The target was the DNA-binding protein HU-beta from Streptomyces: MRRMDKTGLIEETVRRAGDGGSGPSAEETERVLDALFGTLEHAGVIAEALRRGEPVTVLGFGTFHAEDSRAVLQPGRALNEYITHDLPPDRP

The starting binder was an antibody Fv: VH: QVQLVQSGAEVKKPGSSVKVSCKASGYTFTRYSINWVRQAPGQGLEWMGRVIPYNGKTDYAEKFKKRVTITADKSTSTAYMELSSLRSEDTAVYYCAREDLFFLGSEYWGQGTLVTVSS VL: EIVLTQSPDFQSVTPKEKVTITCSANSAVEGMYWYQQKPDQSPKLWVHGSSTLESGVPSRFSGSGSGTDFTLTINSLEAEDAATYYCHHNSELPETFGGGTKVEIK

Backbone model:
Amino acid sequence: MRRMDKTGLIEETVRRAGDGGSGPSAEETERVLDALFGTLEHAGVIAEALRRGEPVTVLGFGTFHAEDSRAVLQPGRALNEYITHDLPPDRP
Amino acid sequence: QVQLVQSGAEVKKPGSSVKVSCKASGYTFTRYSINWVRQAPGQGLEWMGRVIPYNGKTDYAEKFKKRVTITADKSTSTAYMELSSLRSEDTAVYYCAREDLFFLGSEYWGQGTLVTVSS
Amino acid sequence: EIVLTQSPDFQSVTPKEKVTITCSANSAVEGMYWYQQKPDQSPKLWVHGSSTLESGVPSRFSGSGSGTDFTLTINSLEAEDAATYYCHHNSELPETFGGGTKVEIK
């Protein structure tokens, strides 16, 4: 089974964000991802919001929320329609 | 510039059908969904259904499901809404609107098509 | 099906005064959309994602809310703001609109 890990996520994010000719470095991208998702030593923005009882919504993608002491991602409609091939692939 | 241009007003008799066209220009037709929304005189907006031009998939509001057919022709960048078994209650302005599939908002609307159903 | 209930149906407001329009969903939605419609015109997308103003929308407008309860606010009403406002969700199918709120200048 093939999966994307953190390194792959950084590389693809750098590539995608740089399509306009002035994208971030891999180091800058890693700092942003670490701030969002956290590290072994520090909780990220999403975890801190959920700890405060605040859901985190990225419109179209989905909502992170806490349910019965568990974190849950509820997928958004656009995400589901994209992955079921109802939408054409993104352009580079 | 994005445009949705609809066919002209129609006067119909009860029991007949109407087919409204919506010609899209200024964007890649297959990257966006087309919603159909109607508005009876003095009333609010009512979602009828949508088509995804990319694969032809449709979804209809239950109220219209037995009488509406929505299609898209990729070769002419045109969407169609056909409503059958017309009644006087179907008198309304019919709109097409482009929906951004990822953000799911309708930024661009056609000019509307008045369909009058009278005997 | 998610039902959207707008309040009030109608509001006549003195210029420069605040307008508040509410939209309540009978179950949680991912976000709320607001449309402005003037007589004999197509609706115009005014707010997307509950709080993001569309290009060209004056800063006196604001959207807020999450889950089931949403608000569109005009903090100082201008004559050109007289219109009917609709909330709309597209979190699931079928999509639905609120019943509309007509705003008039007193």

The site took in a strand-and-loop patch around Leu59 and Gly60, a helix carrying Arg77 and Glu81, and a tail running from His85 to Arg91. I'll prefix binder residues with H: or L: for the heavy or light chain, numbered sequentially along each; residues without a prefix are the target's. All the structures were predicted, and the binding outcomes were computed from them, with nothing measured.

At the start, H:Glu99 and L:Glu95 formed salt bridges with Arg77, and H:Arg50 formed one with Glu81. The heavy chain's CDR-H1 and CDR-H2 loops met the tail, while L:Glu30 reached the backbone of Gly60. Each design was built on, and compared with, the best one so far, which I'll call the parent.

## Design 1: H:Ile52

Modeling suggested that, with tyrosine in place of H:Ile52, the binder lost a great deal of affinity. The isoleucine in CDR-H2 had rested against Asp86, whereas the tyrosine design could not be placed reliably on the target. Perhaps the ring was too bulky for that spot. The starting binder remained the parent.

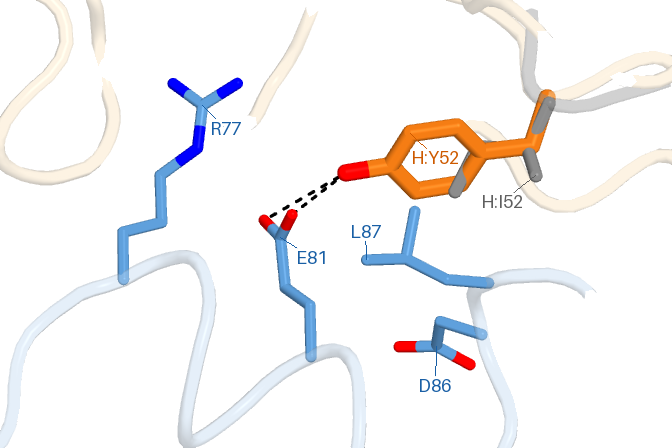
Tyrosine in place of H:Ile52 is shown with Arg77, Glu81, Asp86 and Leu87, the old side chain in gray, the new in orange and the target's residues in blue. Each close-up shows one of several predicted models, with close polar atoms joined by dashes; the text follows the consensus of the predictions, so the two can differ.

## Design 2: H:Phe102, L:Asn90 and L:Leu93

With leucine in place of H:Phe102, isoleucine in place of L:Asn90 and proline in place of L:Leu93, recognition was predicted to deteriorate. The phenylalanine had leaned on Ala78, which the smaller leucine only grazed. Both light-chain positions kept their contacts with Arg77, but H:Arg31 lost its hydrogen bond to the Pro89 backbone. No single swap could be blamed, and none was kept.

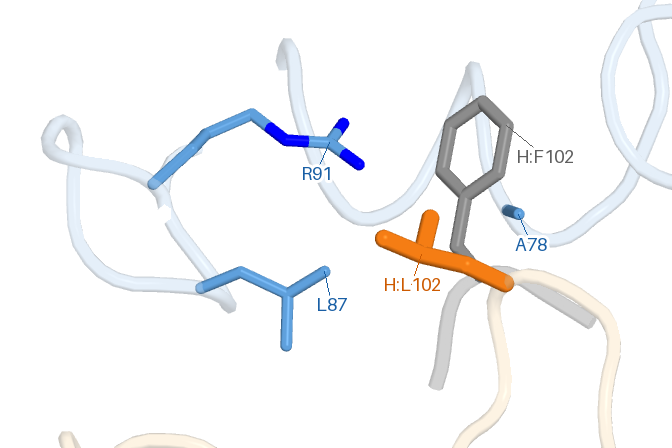
Leucine in place of H:Phe102 is shown with Ala78, Leu87 and Arg91.

## Design 3: H:Asn55, H:Phe103 and L:Asn90

If you put serine in place of H:Asn55, tyrosine in place of H:Phe103 and isoleucine in place of L:Asn90, predicted binding went up. The phenylalanine had just brushed Leu59; the tyrosine lay against Arg77 and Ala78 and, with its added hydroxyl, hydrogen-bonded to Glu81. The serine retained a hydrogen bond to Asp86 and nestled against it, although H:Lys57 lost its salt bridge there. L:Ile90 still bonded to Arg77 through its own backbone. The swaps shared the credit, and this became the parent.

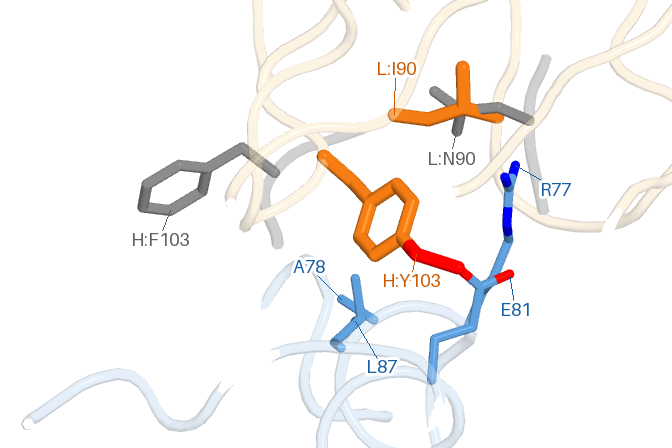
Tyrosine in place of H:Phe103 and isoleucine in place of L:Asn90 are shown with Arg77, Ala78, Glu81 and Leu87.

## Design 4: L:Glu30 and L:Leu93

Given leucine in place of L:Glu30 and asparagine in place of L:Leu93, the modeled binder lost affinity. The glutamate had hydrogen-bonded to the backbones of Gly60 and Arg77, which a leucine side chain cannot do; it touched Thr63 instead. The asparagine gained a hydrogen bond to Arg77, but H:Glu99 lost its salt bridge to that residue. The lost polar contacts may have outweighed the gains, and the parent stood.

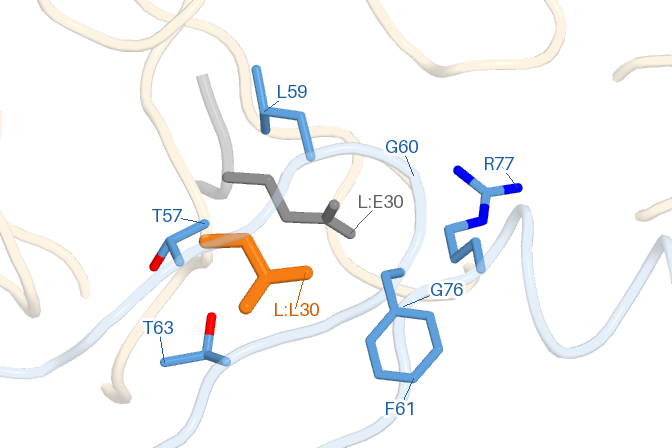
Leucine in place of L:Glu30 is shown with Gly60, Thr63, Arg77 and their neighbors.

## Design 5: H:Ser55, H:Phe102 and L:Gly49

Putting alanine in place of H:Ser55, leucine in place of H:Phe102 and threonine in place of L:Gly49 was expected to weaken recognition. Alanine still touched Asp86 but had no hydroxyl to bond with it, one plausible cost. Neither residue at H:102 made a lasting contact, and the threonine's closer fit against Leu59 did not rescue the combination. It was dropped.

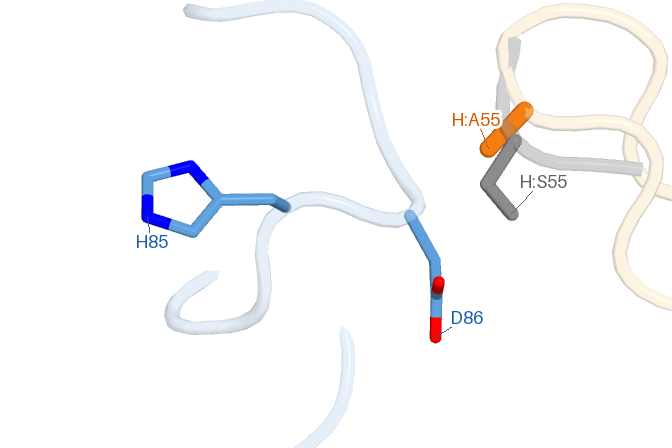
Alanine in place of H:Ser55 is shown with His85 and Asp86.

## Design 6: H:Ser55 and L:Glu95

With asparagine back in place of H:Ser55 and tryptophan in place of L:Glu95, predicted binding went down sharply. The parent had used these positions for a hydrogen bond to Asp86 and a salt bridge to Arg77; now no dependable arrangement emerged. Since the starting binder had accommodated that asparagine, I suspected the tryptophan, which removed a negative charge facing arginine. Neither swap went forward.

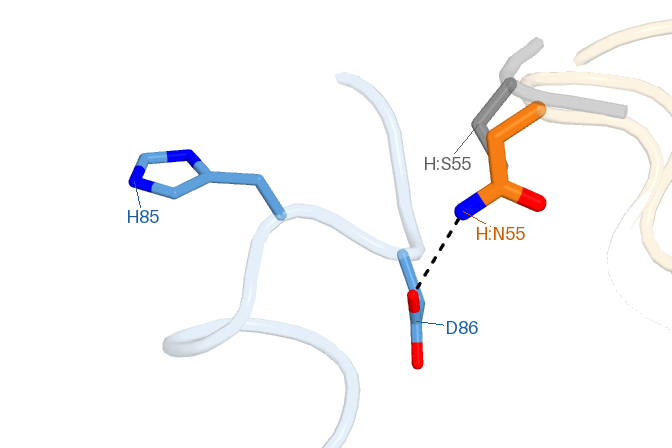
Asparagine in place of H:Ser55 is shown with His85 and Asp86.

## Design 7: H:Tyr54 and L:Gly31

Modeling suggested that, with leucine in place of both H:Tyr54 and L:Gly31, the binder lost much of its affinity. The tyrosine had lain against Leu87 and Pro88, and the glycine at the edge of Leu59. With the model unsure where this design sat, I couldn't distinguish the loss of a ring from crowding at the glycine. The parent was unchanged.

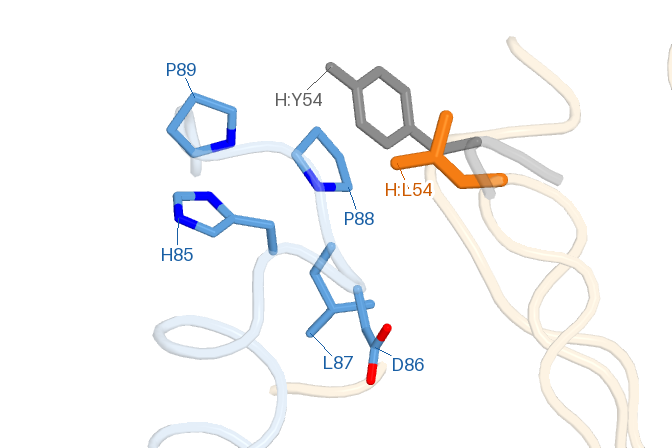
Leucine in place of H:Tyr54 is shown with the tail from His85 to Pro89.

## Design 8: H:Leu101

With valine in place of H:Leu101, recognition was predicted to continue about unaltered. This CDR-H3 leucine had pressed on Leu87, while the shorter valine only skimmed Leu87 and Ala78. H:Tyr103 also slipped off Arg77 and Ala78. Those contacts apparently had some slack, but the swap offered no advantage and was not kept.

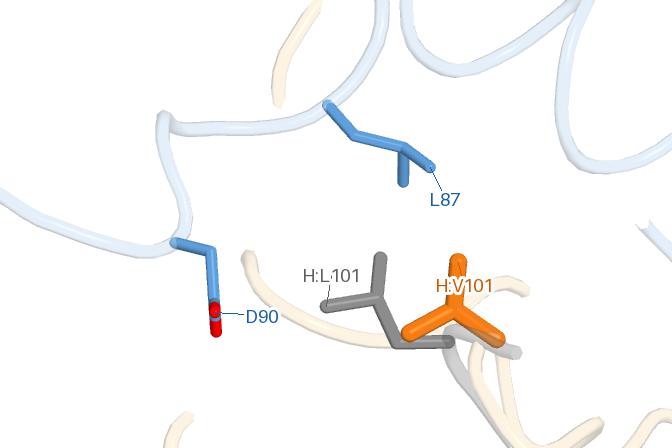
Valine in place of H:Leu101 is shown with Leu87 and Asp90.

## Design 9: H:Phe102 and L:Leu93

If you put tryptophan in place of H:Phe102 and asparagine in place of L:Leu93, computed binding went up. The parent's phenylalanine had no stable partner, but the larger indole reached Gly60, Ala78, Leu79 and Tyr82, spanning loop and helix. The asparagine replaced a nonpolar contact with Arg77 by a hydrogen bond. Elsewhere, H:Tyr54 reached Pro89 and H:Lys57 paired with Glu81, while H:Tyr103 left Arg77 and Ala78.

The broad tryptophan contact looked important, particularly as the same asparagine had not saved design 4, but it was never tested alone. Both swaps entered the new parent.

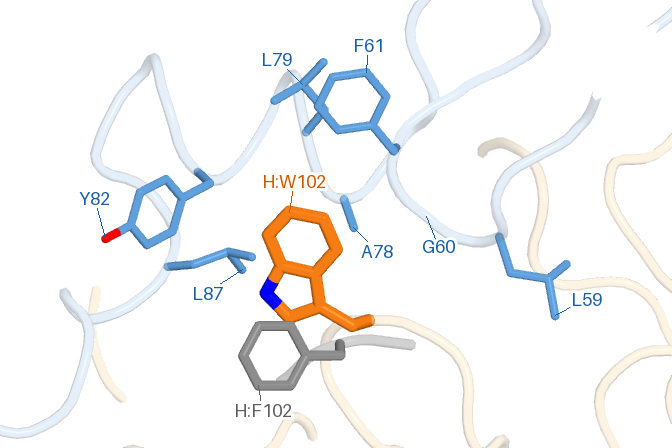
Tryptophan in place of H:Phe102 is shown with Gly60, Ala78, Leu79, Tyr82 and their neighbors.

## Design 10: H:Thr30, H:Tyr103 and L:Glu30

With valine in place of H:Thr30, phenylalanine in place of H:Tyr103 and arginine in place of L:Glu30, the modeled binder lost affinity heavily. The heavy-chain swaps preserved a faint touch on Pro88 and a firmer one on Leu59, respectively. The arginine lay against Thr57 and Gly62 without the glutamate's bond to the Gly60 backbone, and it brought positive charge toward the region of Arg77. That made it my suspect, although contacts along the tail also loosened. All were discarded.

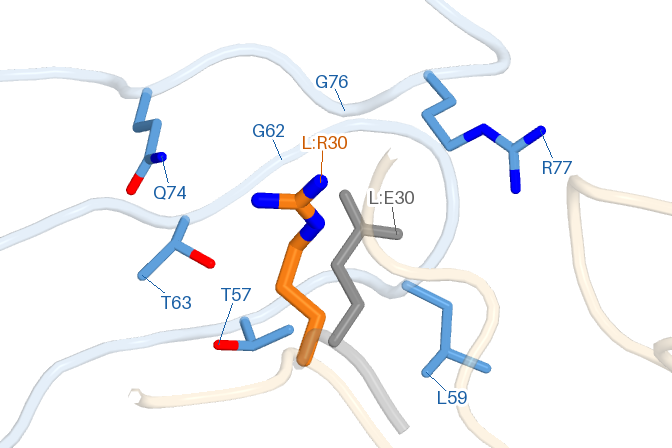
Arginine in place of L:Glu30 is shown with Thr57, Gly62, Arg77 and their neighbors.

## Design 11: H:Tyr54, L:Gly31 and L:Glu95

Putting tryptophan in place of H:Tyr54, isoleucine in place of L:Gly31 and tryptophan in place of L:Glu95 was predicted to impair recognition severely. H:Trp54 covered the same tail residues as tyrosine, and the isoleucine settled against Leu59. L:Trp95 touched Arg77 but could not form a salt bridge, and H:Glu99 lost its bridge too. Leaving that arginine without its acidic partners was a likely cost, and the parent stayed.

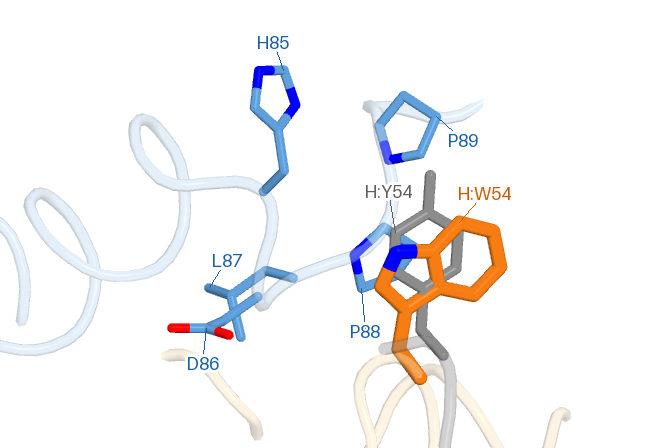
Tryptophan in place of H:Tyr54 is shown with the tail from His85 to Pro89.

## Design 12: H:Ile52, H:Tyr54 and L:Gly49

With threonine in place of H:Ile52, phenylalanine in place of H:Tyr54 and serine in place of L:Gly49, predicted binding went a long way down. Threonine scarcely reached Asp86 and Leu87, where isoleucine had fitted closely. Phenylalanine held Leu87 and Pro88 but lost Pro89, and the serine, like glycine, hardly met Leu59. A looser hold on the tail, along with the lost salt bridge from H:Lys57 to Glu81, may have explained it. Nothing carried forward.

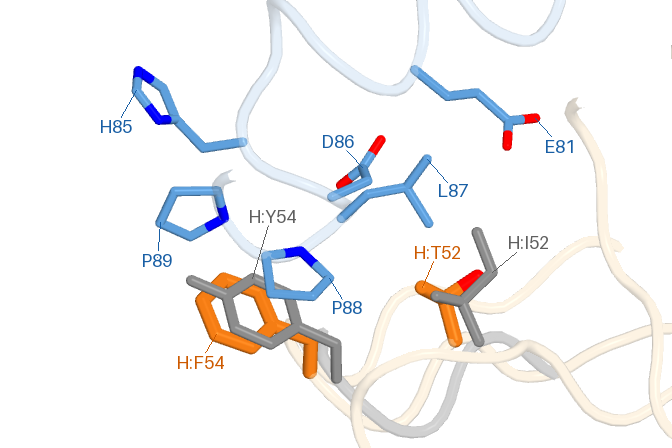
Phenylalanine in place of H:Tyr54 and threonine in place of H:Ile52 are shown with Glu81 and the tail from His85 to Pro89.

## Design 13: L:Glu95

Modeling suggested that, with tyrosine in place of L:Glu95, the binder lost affinity. Tyrosine still lay against Arg77 and even hydrogen-bonded to it, but the salt bridge was gone, as was the bond from L:Asn93. This lone swap agreed with both tryptophan designs, suggesting that the negative charge itself mattered. The glutamate stayed.

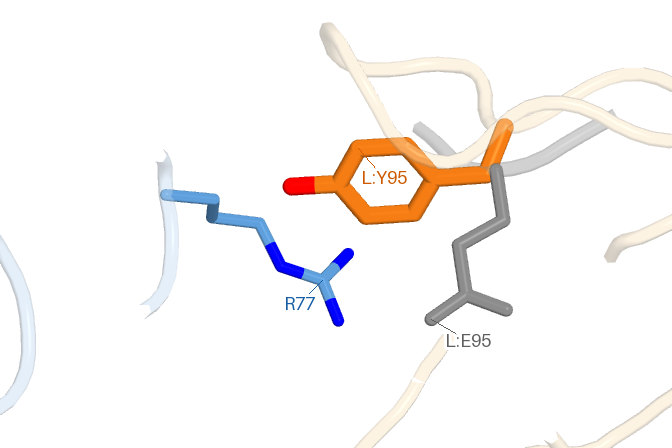
Tyrosine in place of L:Glu95 is shown with Arg77.

## Design 14: H:Tyr54

With glutamate in place of H:Tyr54, recognition was expected to deteriorate greatly. The ring had covered Leu87, Pro88 and Pro89, whereas glutamate touched only Pro88, and the salt bridges from H:Lys57 and H:Glu99 disappeared. A charged side chain was probably a poor match for this nonpolar stretch, especially beside acidic Asp86. The parent kept its tyrosine.

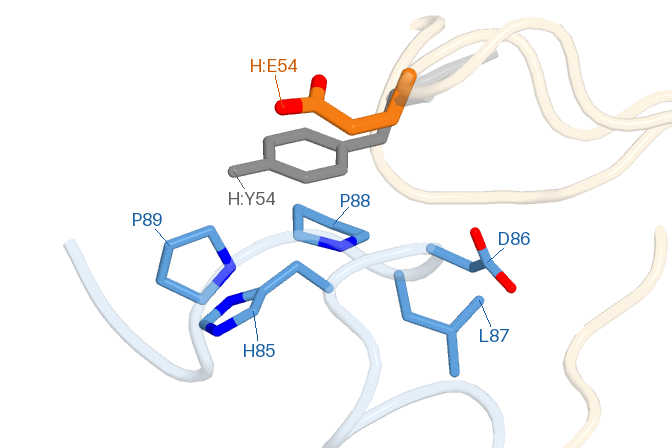
Glutamate in place of H:Tyr54 is shown with the tail from His85 to Pro89.

## Design 15: H:Leu104

If you put glycine in place of H:Leu104, predicted binding went up. Neither residue held a steady contact with the target, so the effect seemed indirect. H:Trp102 gained a hydrogen bond to the Leu59 backbone and a contact with Phe61, and H:Arg50 settled against Arg77. Removing the side chain may have given CDR-H3 the room or flexibility to seat its tryptophan better. This became the parent.

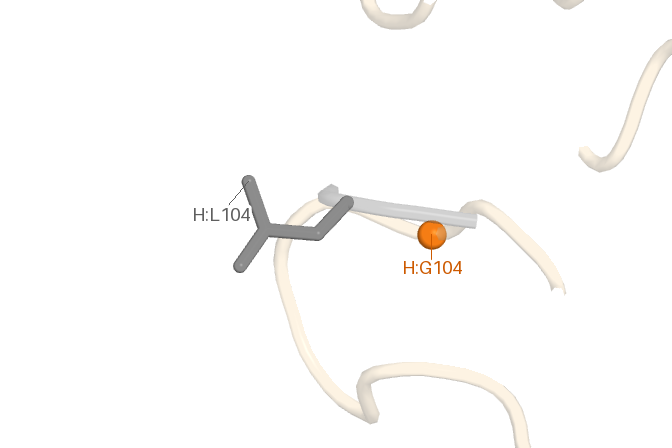
Glycine in place of H:Leu104 is shown with the old binder laid onto the new pose and no target residue near enough to draw.

## Design 16: H:Arg50

Given tyrosine in place of H:Arg50, the modeled binder lost a large amount of affinity. The arginine had paired with Glu81 while sitting close to the like charge of Arg77. Tyrosine removed that repulsion and kept contact with both, but offered Glu81 only a hydrogen bond. The salt bridge appeared to be worth more than the relief, and the arginine stayed.

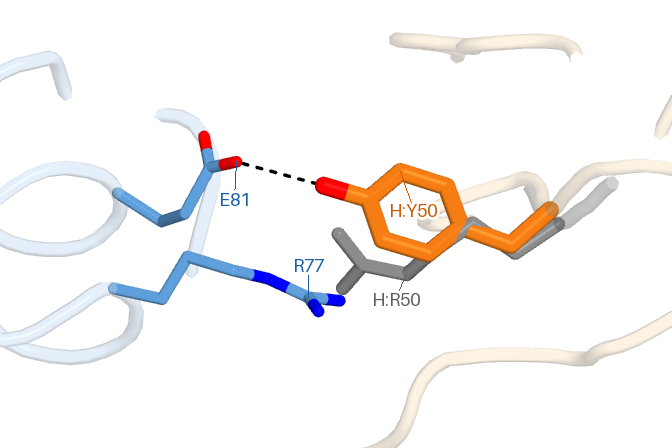
Tyrosine in place of H:Arg50 is shown with Arg77 and Glu81.

## Design 17: L:Tyr33 and L:Asn93

With tryptophan in place of L:Tyr33 and leucine back in place of L:Asn93, recognition was predicted to worsen. The tryptophan met Leu59 more fully than tyrosine had. Leucine, however, could only rest against Arg77 where asparagine had hydrogen-bonded, and H:Lys57 lost its bridge to Glu81. Again, extra nonpolar contact may not have repaid lost polar bonds. Neither swap was kept.

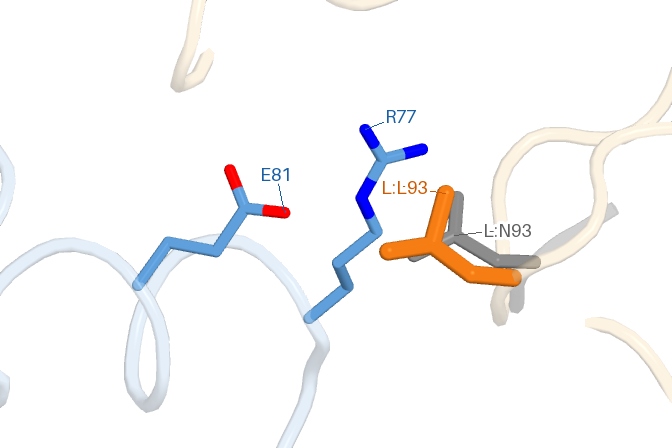
Leucine in place of L:Asn93 is shown with Arg77 and Glu81.

## What the predictions favored

The best overall was design 15: VH: QVQLVQSGAEVKKPGSSVKVSCKASGYTFTRYSINWVRQAPGQGLEWMGRVIPYSGKTDYAEKFKKRVTITADKSTSTAYMELSSLRSEDTAVYYCAREDLWYGGSEYWGQGTLVTVSS VL: EIVLTQSPDFQSVTPKEKVTITCSANSAVEGMYWYQQKPDQSPKLWVHGSSTLESGVPSRFSGSGSGTDFTLTINSLEAEDAATYYCHHISENPETFGGGTKVEIK

It carried H:Ser55, H:Trp102, H:Tyr103, H:Gly104, L:Ile90 and L:Asn93. Its predicted binding was far better than the starting binder's, though confidence in the modeled interface was only moderate.

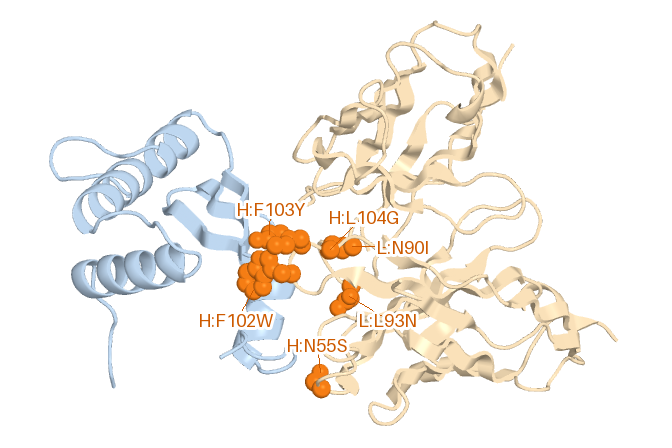
The whole final complex is shown with the target in pale blue, the binder in pale orange and the side chains that differ from the start as orange spheres.

On the helix, the predictions favored complementary charges: glutamates at H:99 and L:95 for Arg77, supported by a hydrogen bond from L:Asn93, and H:Arg50 and H:Lys57 for Glu81. Between helix and loop, they favored a large aromatic at H:102, with glycine nearby at H:104. Along the tail, the preferred set was isoleucine at H:52, tyrosine over the leucine and prolines at H:54, and a small hydrogen-bond donor at H:55 for Asp86. L:Glu30 suited the Gly60 backbone. Several of these preferences rested on combined swaps and were correspondingly less certain.

The clearest things to avoid were trading the salt bridges at H:50 or L:95 for aromatic contacts, putting a bulky ring at H:52, and placing an acid at H:54. Added bulk against Leu59 from the light chain never came with a predicted gain. What this target seemed to want was close nonpolar contact on the tail and beside the helix, with Arg77 and Glu81 each keeping their oppositely charged partners.